Scientist: The target is a bacterial protein containing a polymerase beta nucleotidyltransferase domain. The site is a largely helical surface mixing hydrophobic and charged side chains.

The target sequence: MRFLSTFEPITHLTLNTALKRGQRLQSFFRKQRVDLVFLHGSLAKDALKPLSDVDIAVLFTTDDYDYKKISEISSKLSKVLNREDIDLAILNHASPLLWMQILCNSKILYCRSQKALKQFRLRAIQKYLATKHLRDTFHHYMEESILRG

The starting design, a 74-residue minibinder: MTNKEGALEFMKGGNKLIDKYFNREDISKEKKRSMLKSIYPVLEALSDVEDDEEIDKKAKKLKEKIKERMKELN

Backbone model:
């Protein structure tokens, strides 16, 4: 067995391949008490570059999770996707801006139930609708994205 | 500001983004697709959250506009 991390090539990963491989993780995510897993960022746009991090967001069923569980999920994703550069965001306490970004630009890797997905969307929209400043910030974010990419 | 007012504000802003940027030649098709794909999921979520005839009608109309614009980018 050869174990040289500096010699491991960066595996090309398409959106379709990530979604197909992620389907193998259904039982794992359920056991980890995860509600939702999203691909986001450049991968969700099917524009992942070889040196870009693989952006993944996780929503746990409850806030009763620890660093071991996060590390297990990151490690499992890395193995299944054959990428060592997983950027795992935890949605449970993330900013409302990240919630709206996920709502706008993501693909579902895992969904425990349609109820969980509906509740996530409801909470994201409620946070968005509650604050004029957040709405203005998000509109600016969208315009910046179109202009600068 | 009410949930209805916020929803109408979002749809107005989405229409403005499309009207302002969709036909610009200096913006790539890929960025135009990304803009459209960013707006569409929010419209679906608004339909799930607000039981309002005006919101439903405007969201449906904007969704159809987005579908037509996506076809133009193919």
């Amino acid at each position: 067995m050869r174990f040289l991390s500096t010699f491991e090539p960066i595996t090309h990963l398409t959106l379709n391949t990530a979604l197909k491989r992620g389907q193998r993780l259904q039982s794992f995510f359920r056991k980890q008490r995860v509600d939702l897993v999203f691909l986001h960022g450049s991968l969700a746009k099917d524009a992942l570059k070889p040196l870009s991090d693989v952006d993944i967001a996780v929503l746990f069923t409850t806030d009763d999770y620890d660093y071991k569980k996060i590390s297990e999920i990151s490690s499992k994703l890395s193995k299944v996707l054959n990428r060592e550069d997983i950027d795992l965001a935890i949605l449970n306490h993330a900013s409302p801006l990240l919630w709206m970004q996920i709502l706008c630009n993501s693909k579902i890797l895992y969904c425990r139930s349609q109820k969980a997905l509906k509740q996530f969307r409801l909470r994201a929209i409620q946070k968005y609708l509650a604050t004029k400043h957040l709405r203005d910030t998000f509109h600016h974010y969208m315009e910046e994205s179109i202009l600068r990419g | 500001m009410t949930n209805k007012e916020g929803a109408l504000e979002f749809m107005k802003g989405g229409n403005k983004l499309i009207d302002k940027y969709f036909n610009r030649e200096d913006i790539s098709k890929e960025k135009k697709r990304s803009m459209l794909k960013s707006i569409y999921p929010v419209l679906e979520a608004l339909s799930d959250v607000e039981d309002d005839e005006e919101i439903d009608k405007k969201a449906k109309k904007l969704k159809e506009k987005i579908k037509e614009r996506m076809k133009e980018l193919n």

Colleague: All structures and binding outcomes here are computed, not measured. Every change is to the binder, and residues numbered 100 or above are the target's.

Scientist: The first candidate has S to T at position 38, in helix 2, against target C104. Does it undermine the starting design?

Colleague: No, predicted binding keeps pace. Threonine also reaches M142, but binder I39 loses that contact, perhaps an even trade.

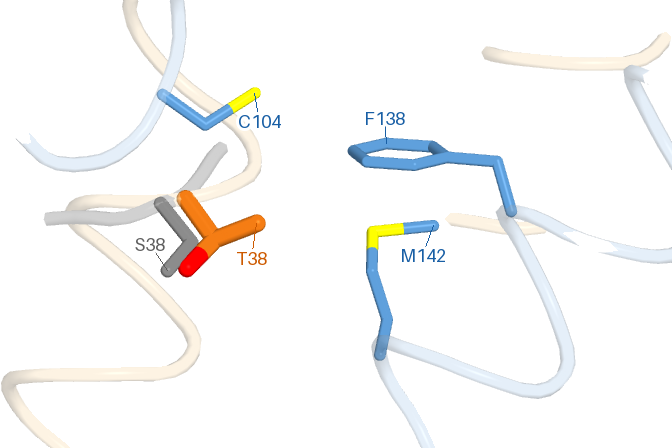
S to T at position 38 near target C104 and M142, with the old side chain gray, the new one orange and target residues blue. Each close-up shows one of several predicted models, with close polar atoms joined by dashes; a bond that most other predictions lack is treated as absent in the text.

Scientist: Binder A45, in helix 2, touches I125. Good or bad for binding: A to F at position 45?

Colleague: Neither, as modelled. The ring keeps I125 and adds R121, so bulk seems tolerated but unrewarded.

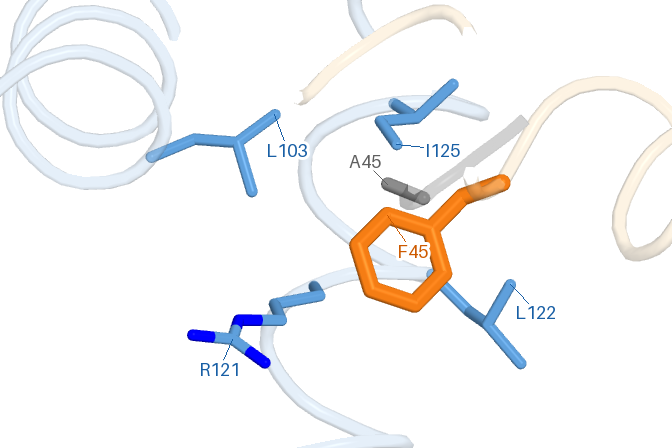
A to F at position 45, near target R121 and I125.

Scientist: K20, in helix 1, forms a salt bridge with E143. Does K to R at position 20 compromise recognition?

Colleague: No, predicted recognition is unaffected. Arginine keeps the bridge, so either positive side chain appears to serve.

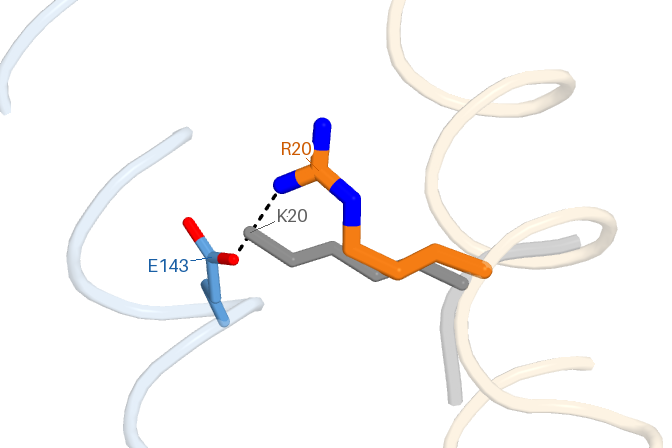
K to R at position 20, near target E143.

Scientist: V42, in helix 2, rests against I125. How does V to L at position 42 compare?

Colleague: It is predicted to bind much as the starting design does. Leucine meets M100, L103 and C104 instead, exchanging one nonpolar contact patch for another.

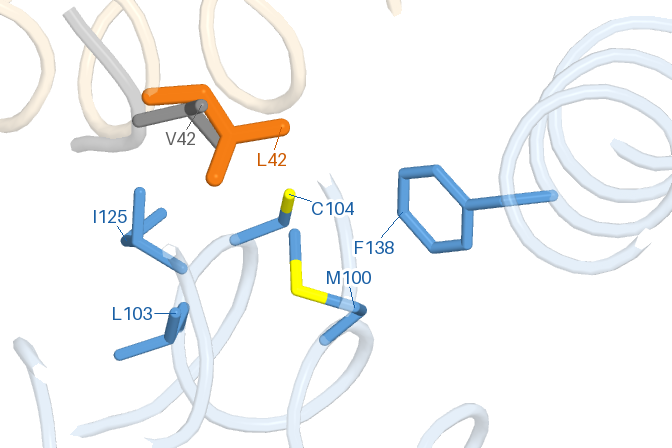
V to L at position 42, near target M100, L103, C104 and I125.

Scientist: M35, in helix 2, lies against I146. True or false: M to K at position 35 changes binding very little.

Colleague: False; predicted binding deteriorates, and no reliable bound arrangement emerges. A charge probably suits the greasy I146 poorly.

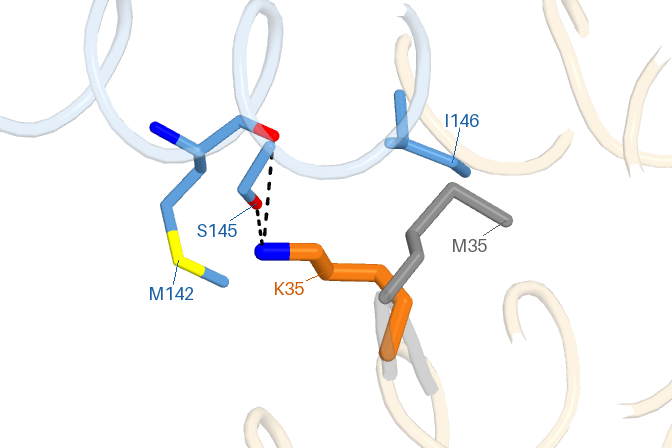
M to K at position 35, near target M142 and I146.

Scientist: N3, in helix 1, touches L129, and K31, in helix 2, touches G149. Any benefit from N to F at position 3 with K to R at position 31?

Colleague: No predicted benefit, no harm. F3 meets I125, and R31 hydrogen-bonds to the backbone of I146 and L147. Binder D48 gains a salt bridge while binder E9 loses one, so gains and losses may cancel.

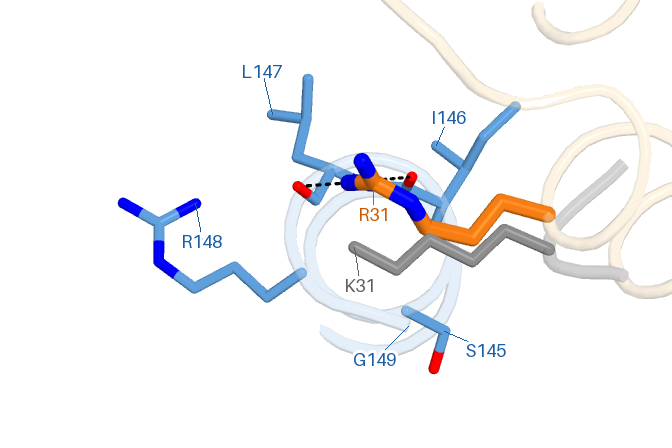
K to R at position 31, near target I146 through G149.

Scientist: K32, in helix 2, has no lasting target contact. Does K to R at position 32 undermine the design?

Colleague: No, it holds level in the predictions. Arginine finds no steady partner either.

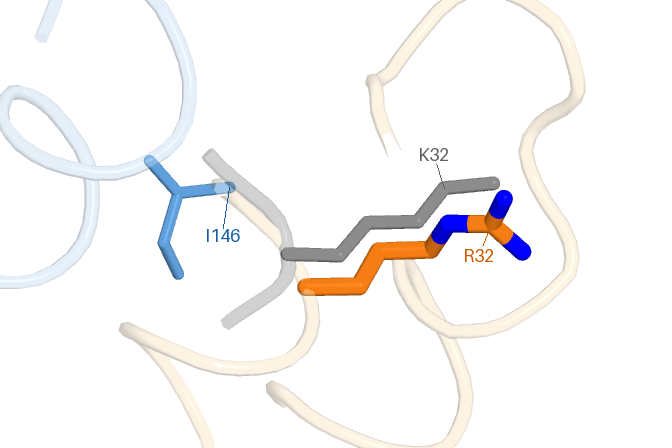
K to R at position 32, near target I146.

Scientist: Back to binder N3 and A45, which touch L129 and I125. Good or bad: N to V at position 3 with A to K at position 45?

Colleague: Bad, by prediction, with no dependable placement on the target. Lysine may sit poorly between hydrophobic I125 and positive R121, but neither change can be blamed separately.

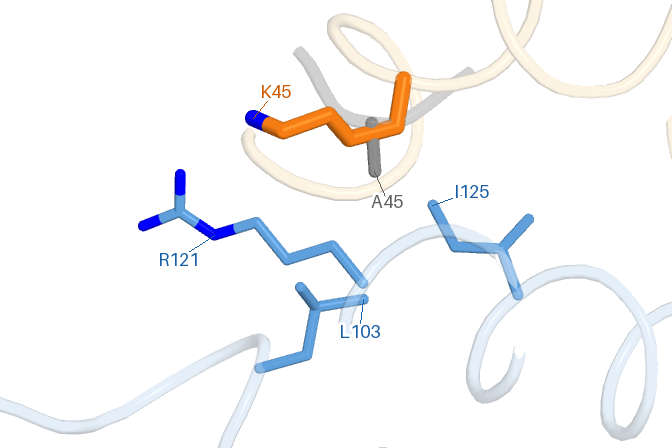
A to K at position 45, near target L103, R121 and I125.

Scientist: F10, in helix 1, leans on Y128. Does F to T at position 10 compromise recognition?

Colleague: No, predicted recognition improves greatly, making this the best design so far. Threonine still touches Y128 and adds a hydrogen bond to it. A small polar side chain may fit where the ring was crowded.

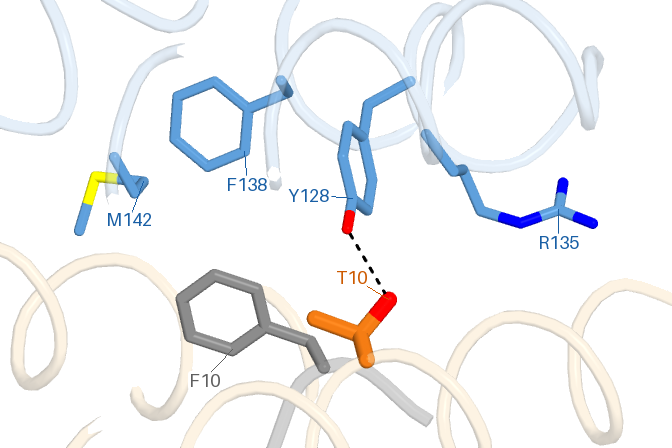
F to T at position 10, near target Y128, R135 and F138.

Scientist: Y21, in helix 1, hydrogen-bonds to E143 and covers I146 and L147. How does Y to K at position 21 compare with the best design so far?

Colleague: It is predicted to bind far more weakly. Lysine only grazes L147, and binder K20 loses its salt bridge. Tyrosine's ring and hydroxyl apparently serve the nonpolar and acidic parts of this patch at once.

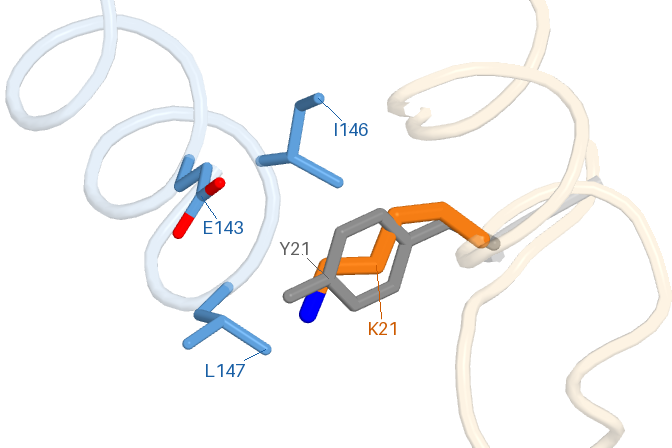
Y to K at position 21, near target E143, I146 and L147.

Scientist: R24, in the loop between the helices, just brushes L147. True or false: R to V at position 24 matters very little.

Colleague: False; modelled binding worsens. Valine makes no steady contact, though losing so faint a touch hardly explains the result.

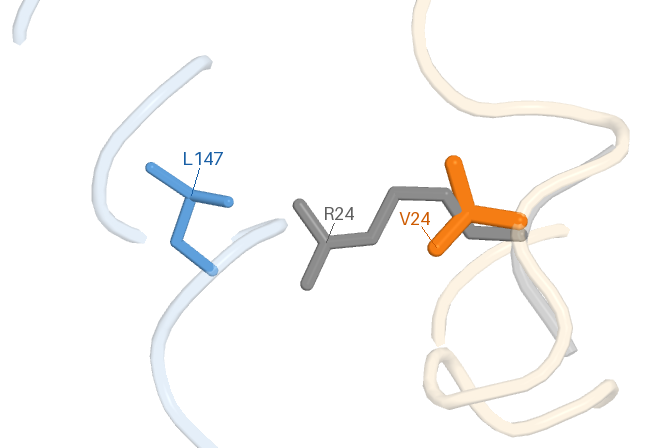
R to V at position 24, near target L147.

Scientist: L46, in helix 2, contacts I125 and L129. Any benefit from L to I at position 46?

Colleague: Yes, a predicted benefit, and it becomes the best design so far. Isoleucine keeps both partners, while binder L17 gains M142 and binder P41 gains L103, although T10 loses its hydrogen bond. The different branching may seat the helices better.

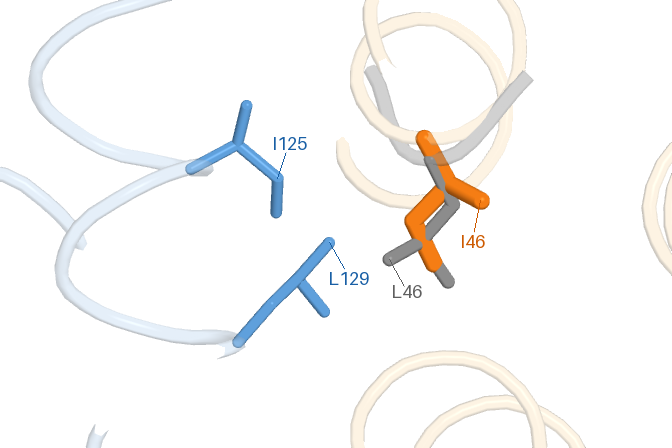
L to I at position 46, near target I125 and L129.

Scientist: T10 now touches Y128, and K31 skims I146 through G149. Does T to W at position 10 with K to S at position 31 undermine the design?

Colleague: Yes, severely, in the predictions. Tryptophan reaches Y128, F138 and M142, and serine hydrogen-bonds to the G149 backbone, but binder E9 loses its bridge to K132. Crowding at position 10 is plausible, though the paired changes leave the cause open.

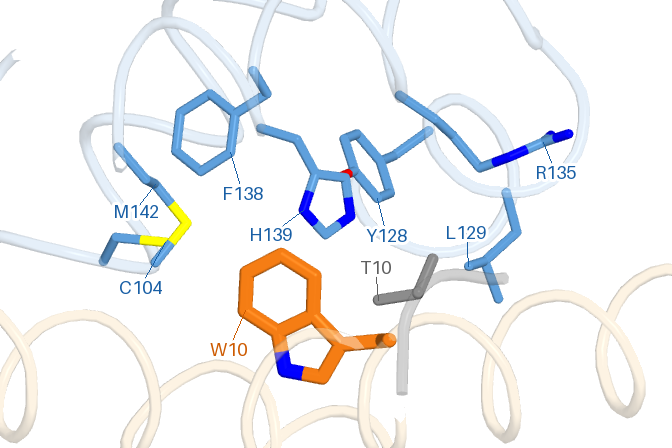
T to W at position 10, near target Y128, F138 and M142.

Scientist: K37, in helix 2, makes glancing contact with C104. Good or bad: K to P at position 37?

Colleague: Very bad for predicted binding. Proline holds no target contact and, lacking a backbone NH, probably distorts the helix.

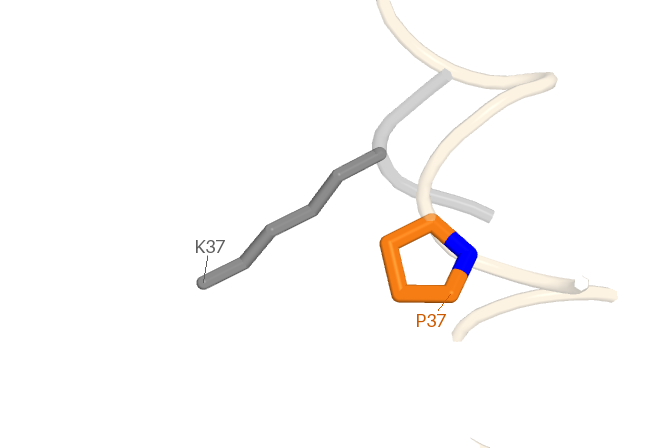
K to P at position 37, with no target residue close enough to draw.

Scientist: L17, in helix 1, sits against H139, M142 and E143. Does L to A at position 17 compromise recognition?

Colleague: Yes, predicted recognition suffers. Alanine keeps none of those contacts, presumably because it is too short.

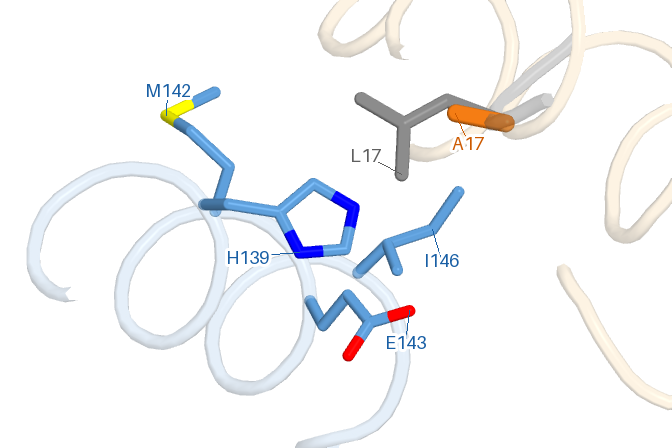
L to A at position 17, near target H139, M142 and E143.

Scientist: G6, in helix 1, lightly touches L129 and R135, and P41, in helix 2, meets L103. How does G to A at position 6 with P to R at position 41 compare?

Colleague: It is predicted to bind more tightly and becomes the best design so far. A6 settles against L129 and R135. R41 touches C104 and hydrogen-bonds to the S106 backbone, despite positive K107 nearby. Binder S38 gains a hydrogen bond to the C104 backbone, and T10 regains its bond to Y128. Replacing glycine and proline may also steady the helices, but the credit cannot be divided.

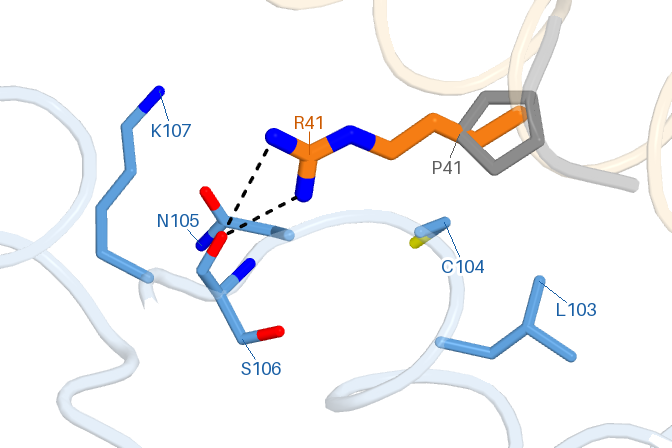
P to R at position 41, near target L103, C104, S106 and K107.

Scientist: So T10 both touches and hydrogen-bonds to Y128. True or false: T to M at position 10 changes little.

Colleague: False; predicted binding falls sharply. Methionine touches Y128 without the hydrogen bond. Together with the phenylalanine and tryptophan results, this suggests that large hydrophobic side chains fit poorly here.

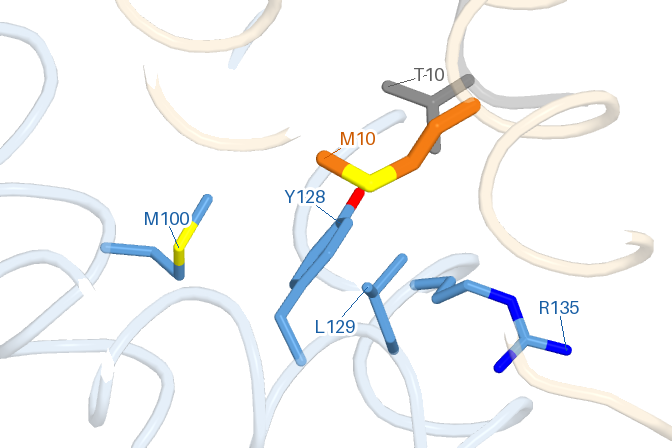
T to M at position 10, near target Y128, L129 and R135.

Scientist: L17 still contacts H139, M142 and E143. Any benefit from L to M at position 17?

Colleague: No predicted gain or loss. Methionine keeps all three partners, apparently supplying the reach that alanine lacks.

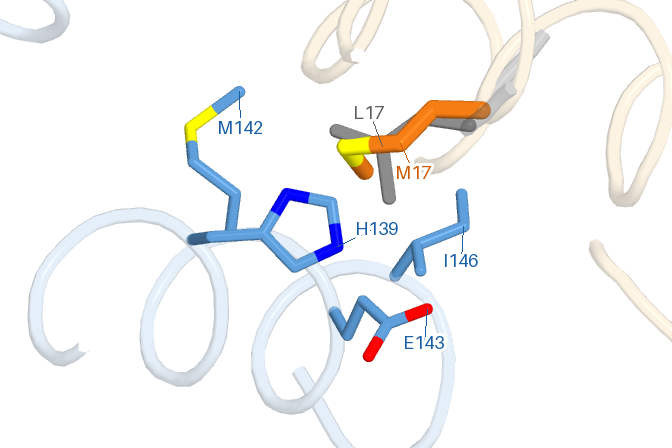
L to M at position 17, near target H139, M142 and E143.

Scientist: Which design is best overall?

Colleague: The one with G to A at position 6, F to T at position 10, P to R at position 41 and L to I at position 46. It is predicted to bind far better than the start, with a confidently modelled interface.

Its sequence: MTNKEAALETMKGGNKLIDKYFNREDISKEKKRSMLKSIYRVLEAISDVEDDEEIDKKAKKLKEKIKERMKELN

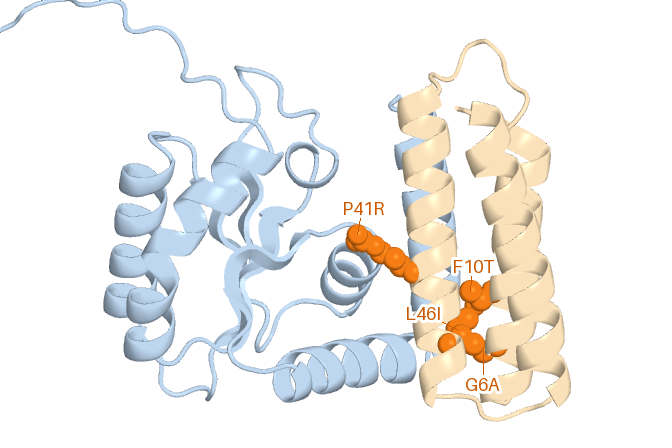
The final complex, with the target pale blue, the binder pale orange and the side chains that differ from the start as orange spheres.

Scientist: What does this target want from a binder?

Colleague: Along binder helix 1, the predictions favor small, polar threonine at position 10 against Y128, leucine or methionine at 17 against H139 and M142, and tyrosine at 21 across E143, I146 and L147. Lysine or arginine at 20 pairs with E143, while binder E9 bridges to K132 and R135. In the loop, arginine is preferred to valine at 24.

Along helix 2, they favor methionine at 35 against I146, isoleucine at 46 against I125, and nonpolar side chains at 42 and 45, where size is more forgiving. Arginine at 41, beside C104 and S106, is favored in combination with alanine at 6.

They argue against bulk at position 10, a short side chain at 17, lysine at 21 or 35, and proline at 37. Extra contacts alone often bring no predicted gain.